# Minibinder variants against phenylethanolamine N-methyltransferase

The target is phenylethanolamine N-methyltransferase from Laurasiatheria.

Target sequence: MSAADPNPAAGAALDSHADPGRAAVASAYQRFEPRAYLRNNYAPPRGDLSSPDGVGPWKLRCLAQTFATGEVSGRTLIDIGSGPTIYQLLSACTHFEDITMTDFLEANRQELGLWLREEPGAFDWSTYSQHVCLIEGKGELWQEKERQLRARVKRVLHIDVHQPQPLGAGSLAPLPADALVSAFCLEAVSPDLASFQRALDHITTLLRPGGHLLLIGALEESWYLAGEARLVVVPMCKEEVMDALVRSGYEVRDLRTYAMPACLQTGVDDVKGIFFAWAQKKVGV

Starting binder sequence: MSLLEEFLDDDFDVDDLDLEDDEEIEEFFEEIAEEVREEVRGSSPEKRKLAIEIIQFHGVSLREAREIGSVNQVRNTLEWFRNAVRGLLR

In silico complex, binder last:
Amino acid sequence: MSAADPNPAAGAALDSHADPGRAAVASAYQRFEPRAYLRNNYAPPRGDLSSPDGVGPWKLRCLAQTFATGEVSGRTLIDIGSGPTIYQLLSACTHFEDITMTDFLEANRQELGLWLREEPGAFDWSTYSQHVCLIEGKGELWQEKERQLRARVKRVLHIDVHQPQPLGAGSLAPLPADALVSAFCLEAVSPDLASFQRALDHITTLLRPGGHLLLIGALEESWYLAGEARLVVVPMCKEEVMDALVRSGYEVRDLRTYAMPACLQTGVDDVKGIFFAWAQKKVGV
Amino acid sequence: MSLLEEFLDDDFDVDDLDLEDDEEIEEFFEEIAEEVREEVRGSSPEKRKLAIEIIQFHGVSLREAREIGSVNQVRNTLEWFRNAVRGLLR
Repeated sequence: MSAADPNPAAGAALDSHADPGRAAVASAYQRFEPRAYLRNNYAPPRGDLSSPDGVGPWKLRCLAQTFATGEVSGRTLIDIGSGPTIYQLLSACTHFEDITMTDFLEANRQELGLWLREEPGAFDWSTYSQHVCLIEGKGELWQEKERQLRARVKRVLHIDVHQPQPLGAGSLAPLPADALVSAFCLEAVSPDLASFQRALDHITTLLRPGGHLLLIGALEESWYLAGEARLVVVPMCKEEVMDALVRSGYEVRDLRTYAMPACLQTGVDDVKGIFFAWAQKKVGV
Repeated sequence: MSLLEEFLDDDFDVDDLDLEDDEEIEEFFEEIAEEVREEVRGSSPEKRKLAIEIIQFHGVSLREAREIGSVNQVRNTLEWFRNAVRGLLR
């Protein structure tokens, strides 16, 4: 029974409390373990960056190449659903002086805090920082890369992409943002494609017209593990990603895919591939 | 003047290459890569290893751009490679 909608006969579309798929997703995330997720996805073998055919190097060069164009720039950037990871911002941090990181789970925000404050026990991202410095070719020391990212991350906020105002009213983040990054968030928190589409619409309101979205996610994944948690993912193909972006008012500038090789299919999920999308929000939409 | 010196010159425009000609682009990249290896032959083991890594990672990125058929991605990858080689050789 919904207490928030005085007309329940108007159907479930008017009452978010009657969305059992979203409730089930939120409940499953209560058992999510950031350190297990990091071990599964960012320690070897997936965290082995020594081969250009690996998933890590692929994601990092998609990001580096996109920022190297000089077209994704501005003052403010929001990372949507950061989880416990920072690698998605290593190329971005040169181009934006005010970065907001976000996640629904306090456990993820606490994990980010360890790294941002350089606390003992934080996850070691140095191989990722070194790799980005290598491929960007600027002669930058990896320690300076990390210092710059830490200096430019101004806040770590709660976000719920299923809300029309995902950061809430009176957000501490500068809005609208000049750019958004989101890696492995929307498909992992949405019970179905319609929910994915609505979440994309919601985060798009955070972005200025003409601003840029870099979206990274799973292809044809239906589940993944993070310790005791088993999370449901909405399986998507490249065409569904393209269609969702166009429906949310984006021009798709680039859309690439990566097929997960057998040696990286480790039993922690059933992911078949990864997509990388660079999209620009149309002016006047 | 060598092809590498031309590539690194600020006046060089990657659009002077036929970016849709896969064979021309592959030959150009491999010739630059060979000259980079020669340029660092007398350098420290760390610099020689760095050169190999730059060539390897950008070579894969260029192949991916050509397989997609994106002229923009080929252009951007060559520019990215040029920046990396400049950093290596400075």

All structures and changes in binding described here are predicted by a computational model, not measured.

## Binder helix 3 and target P52, R61 and L134

The first candidate carries F57M, in binder helix 3, and is disfavored by the calculation relative to the starting design. Binder F57 lies against target S51, P52, P57, H131 and L134. Methionine is also hydrophobic, but its flexible chain may fill this space less steadily than a ring. The model cannot place the candidate reliably, so that reason is tentative. The starting design remains the running best.

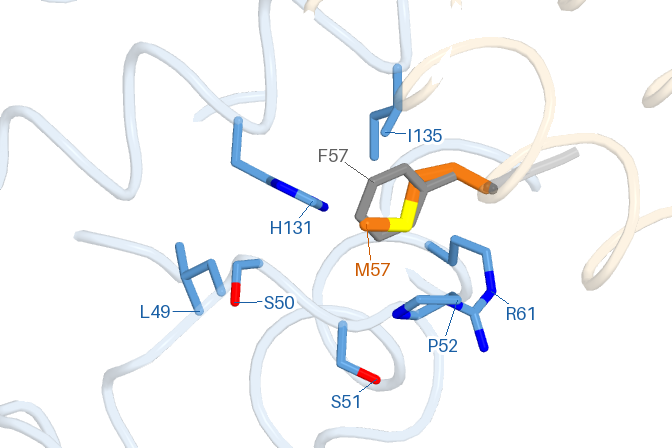
Binder edit F57M near target P52, H131 and I135, with the old side chain in gray, the new one in orange and target residues in blue. Here and below, any dashes link polar atoms that lie close in one sampled model; the text goes by what most predictions agree on, which may be fewer bonds.

E53F, one turn earlier in the helix, is predicted to be strongly deleterious. The binder's glutamate rests against target L134, and a phenylalanine might seem a natural partner for that leucine. No dependable complex emerges, however, possibly because the ring needs more room than the site offers.

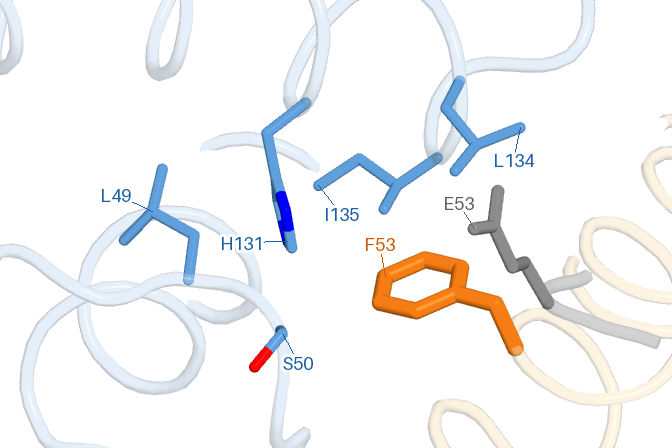
Binder edit E53F with target H131, L134 and I135.

The calculation heavily disfavors E64Y. Binder E64 forms a salt bridge with target R61, and a neutral tyrosine cannot supply the matching charge. Losing that pair is a plausible cause, though the candidate's position on the target is too uncertain to assign new contacts.

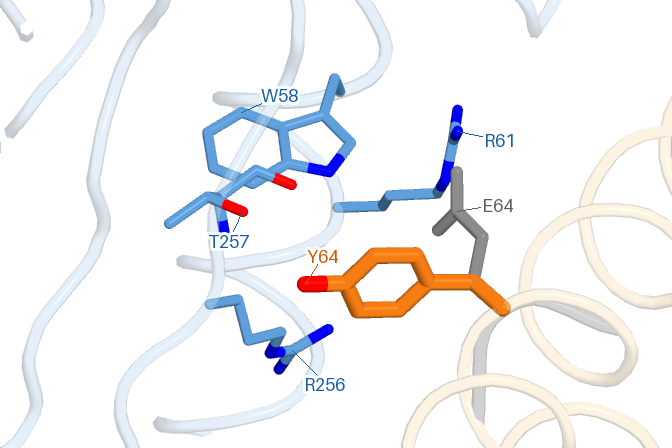
Binder edit E64Y, laid onto the earlier design's pose, with target W58, R61 and R256.

E53A is predicted to be beneficial and is carried forward in the new running best. Where the glutamate lies against target L134, alanine only grazes it, so added contact does not explain the gain. Taken with E53F, the result suggests that a small side chain suits this position. Alanine also favors helix formation and removes a charge from beside a hydrophobic residue, either of which could help.

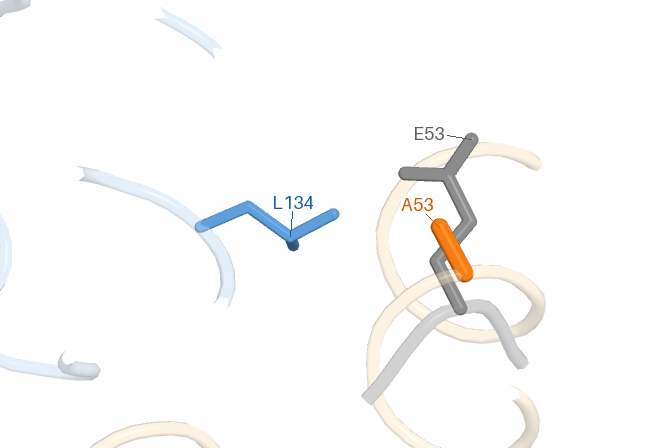
Binder edit E53A beside target L134.

Made on top of E53A, V60L is predicted to be very damaging. Binder V60 meets target P52, while the leucine candidate has no trustworthy docked arrangement. Leucine adds only one carbon, but it branches farther from the backbone and may overfill a close fit against the rigid proline.

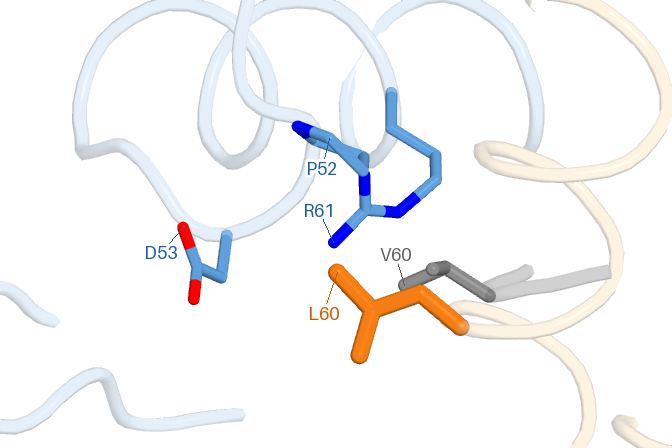
Binder edit V60L with target P52, D53 and R61.

The next candidate, F57Q, is disfavored by the calculation. In the running best, the phenylalanine touches target S51, P52, P57, H131, L134 and I135. Glutamine keeps P52 and H131 but loses the rest, including the hydrophobic pair L134 and I135. A polar amide is probably a poor match for this largely nonpolar patch.

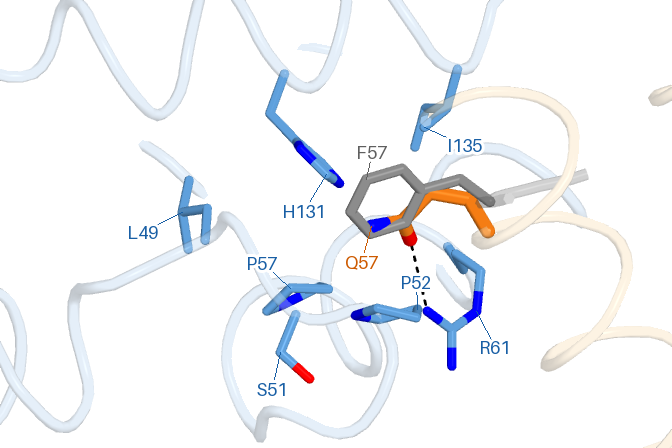
Binder edit F57Q among target S51, P52, P57, H131 and I135.

E64Y, now combined with E53A, is again predicted to be highly deleterious. The edit removes the salt bridge to target R61, and the model finds no convincing placement for the binder. Alanine at binder position 53 evidently does not make up for the change.

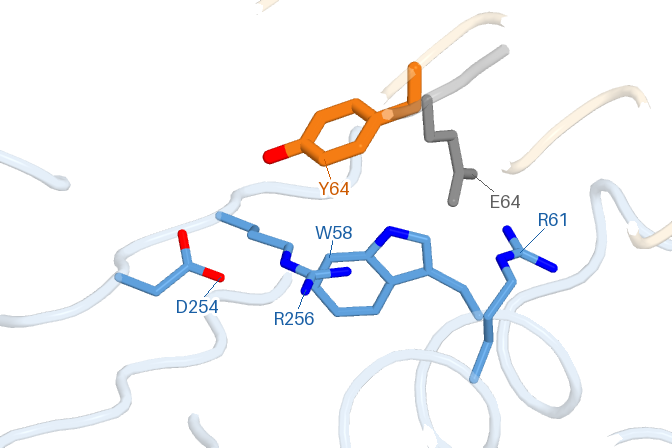
Binder edit E64Y with target W58, R61, D254 and R256.

## Binder helices 3 and 4 around target R61, Q65 and I135

In binder helix 4, T77Y is predicted to be severely damaging. The threonine only brushes target Q65, whereas tyrosine both presses against it and forms a hydrogen bond with it. These contacts do not explain the result. The large ring may carry a cost in crowding, and an added hydrogen bond is no guarantee of a better design.

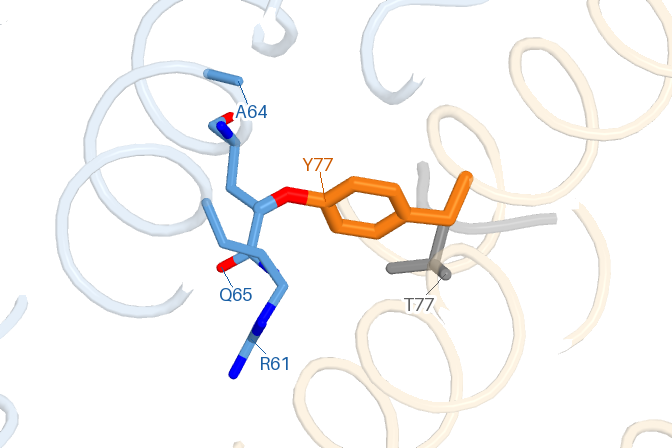
Binder edit T77Y with target R61, A64 and Q65.

F57M, this time alongside E53A, is strongly disfavored by the calculation. It removes the ring that spans from target S51, P52 and P57 to H131, L134 and I135. As before, the modelled complex is too uncertain to say what methionine touches, but hydrophobic character alone seems insufficient here.

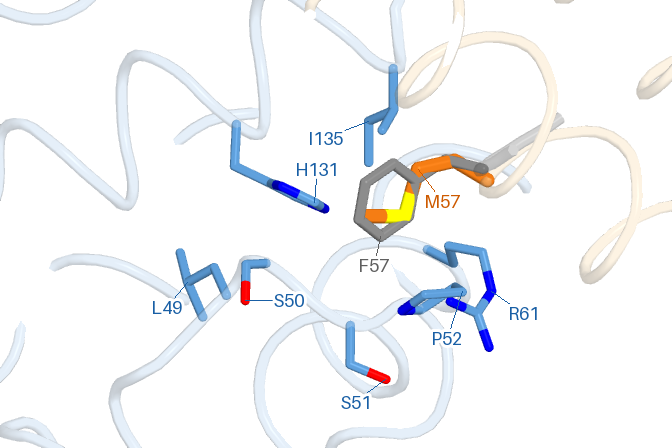
Binder edit F57M near target S51, P52, H131 and I135.

At the same position, F57V is predicted to be highly advantageous, and the running best becomes E53A/F57V. Valine keeps target L134 and I135 and gives up the ring's other contacts. Next to it, binder H58 gains a hydrogen bond to the backbone of target L134 but no longer packs against I135. Binder S61 also loses its hydrogen bond to target Q65.

Since methionine and glutamine both fare worse than phenylalanine, simply removing the ring cannot be the explanation. A compact, branched, nonpolar side chain may let the helix settle more comfortably against target L134 and I135.

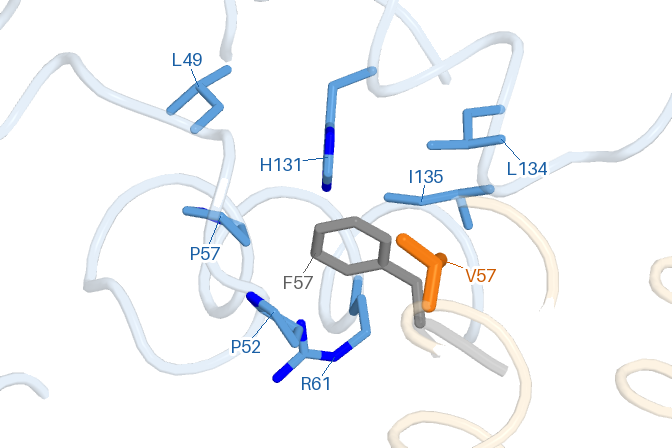
Binder edit F57V with target P52, H131, L134 and I135.

Against this running best, the calculation sharply disfavors W80Q. Binder W80 covers target A64, Q65 and A68 on one helix and I135 and E136 on another, and it hydrogen-bonds to the E136 backbone. Glutamine makes only glancing contact with target A64, A68 and I135. It appears too small to replace the broad indole ring as a link between the two helices.

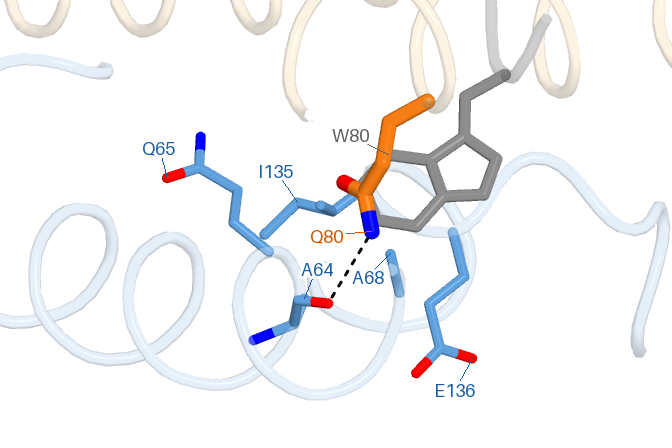
Binder edit W80Q with target A64, Q65, A68, I135 and E136.

W80R is also predicted to be very deleterious. Arginine lies against target E136 and hydrogen-bonds to the I135 backbone, but the tryptophan's packing with target A64, Q65, A68 and I135 is gone. Binder H58 also loses its bond to the target L134 backbone. Length and a hydrogen-bond donor seem to be poor substitutes for a wide nonpolar face.

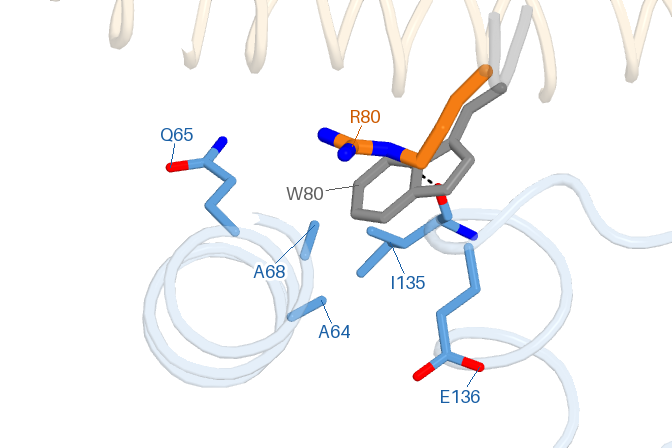
Binder edit W80R near target A64, A68, I135 and E136.

Adding E64Y to E53A/F57V gives a candidate that the calculation strongly disfavors. Once more the salt bridge to target R61 is removed and no reliable bound structure results. The same outcome in three backgrounds supports a role for the negative charge, although tyrosine alone cannot separate lost charge from added bulk.

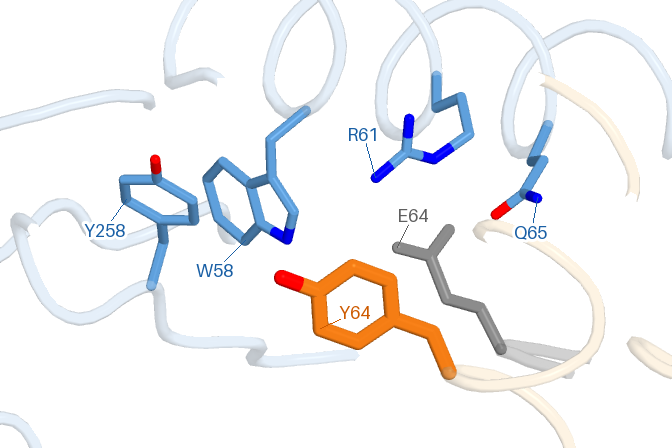
Binder edit E64Y with target W58, R61, Q65 and Y258.

## Binder helix 4 and target Q65, A68 and G137

Q73M is predicted to be beneficial, making E53A/F57V/Q73M the running best. Both glutamine and methionine sit against target Q65, so the edited residue keeps its partner. The new contacts come from binder E64, which now packs against target R61 and hydrogen-bonds to Q65. Methionine may be easier to bury than an amide, and it may leave target Q65 better placed to pair with the glutamate.

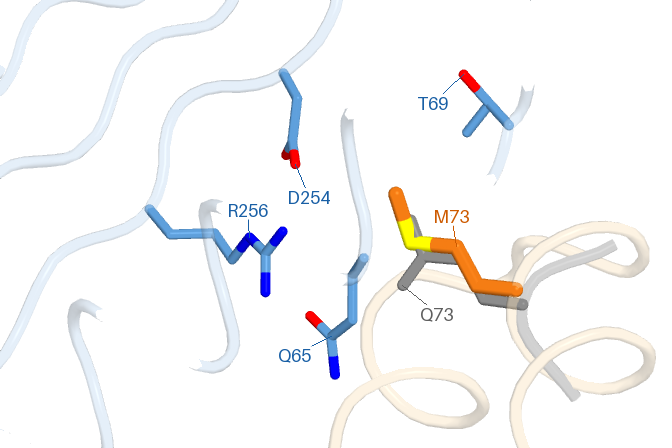
Binder edit Q73M with target Q65, T69, D254 and R256.

The N76L candidate is disfavored by the calculation. Binder N76 touches target A68 and hydrogen-bonds to its backbone; leucine keeps the contact but cannot make the bond. Elsewhere, binder H58 loses its bond to the target L134 backbone, and binder E64 loses its packing with target R61 and its bond to Q65.

In exchange, binder A53 settles against target L134 and binder R63 forms a salt bridge with target D53. These gains apparently fall short, and the asparagine may help hold the whole binder in register.

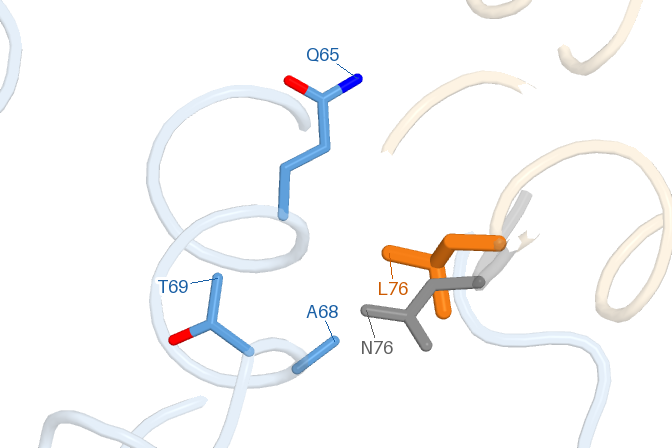
Binder edit N76L beside target Q65, A68 and T69.

For W80D, the predicted effect is severely damaging. Of the tryptophan's contacts with target A64, Q65, A68, I135 and E136, aspartate retains only E136, which is also negatively charged. Binder I54 picks up target L134, while binder E64 loses its packing with target R61. Charge repulsion may contribute, but the loss of broad packing is what all three replacements of W80 share.

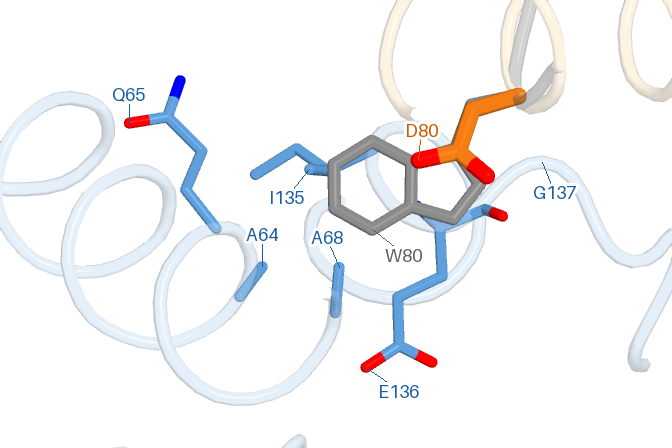
Binder edit W80D with target A64, Q65, A68, I135 and E136.

A84V, a turn farther along helix 4, is predicted to be strongly deleterious. The alanine scarcely reaches target G137, whereas valine sits against it, and binder I54 gains contact with target L134. The added contacts do not account for the outcome. Valine may crowd the target backbone at this glycine, or its lower helix propensity may matter here.

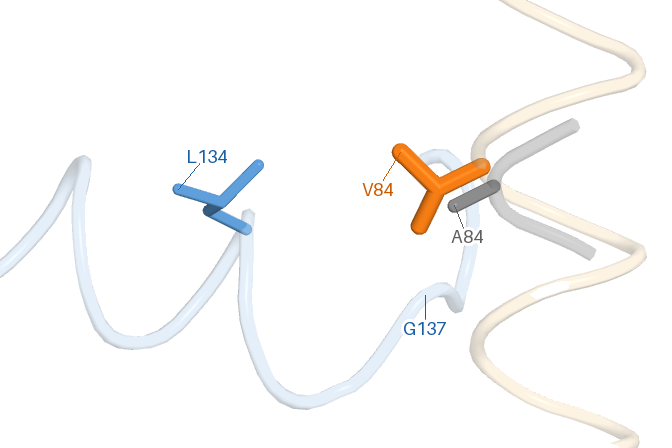
Binder edit A84V near target L134 and G137.

## The interface as a whole

The overall best design is E53A/F57V/Q73M. The calculation strongly favors it over the start, and its interface is predicted with confidence.

Final binder sequence: MSLLEEFLDDDFDVDDLDLEDDEEIEEFFEEIAEEVREEVRGSSPEKRKLAIAIIQVHGVSLREAREIGSVNMVRNTLEWFRNAVRGLLR

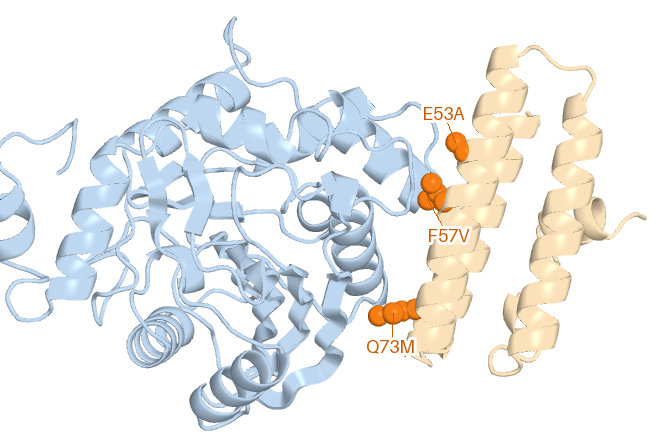
The whole final complex, with the target in pale blue, the binder in pale orange and the side chains that differ from the start as orange spheres.

On binder helix 3, the predictions favor compact nonpolar side chains: alanine at 53, valine at 57 against target L134 and I135, and valine at 60 against target P52 and R61. They also favor keeping glutamate at 64, which forms a salt bridge with target R61 and a hydrogen bond with Q65. Binder H58 hydrogen-bonds to the backbone of target L134 and I135, and binder I68 meets target R256, though no candidate tests either position.

On binder helix 4, the predictions favor a broad aromatic side chain at 80, where tryptophan spans two target helices. Methionine is preferred to glutamine at 73, against target Q65, and asparagine to leucine at 76, where it can bond to the backbone of target A68.

The changes to avoid, according to the predictions, are added bulk at binder positions 53, 60, 77 and 84, a long flexible side chain at 57, tyrosine at 64, leucine at 76, and polar or charged replacements for W80. In these models, a side chain's fit to its site appears to matter more than how many target residues it touches.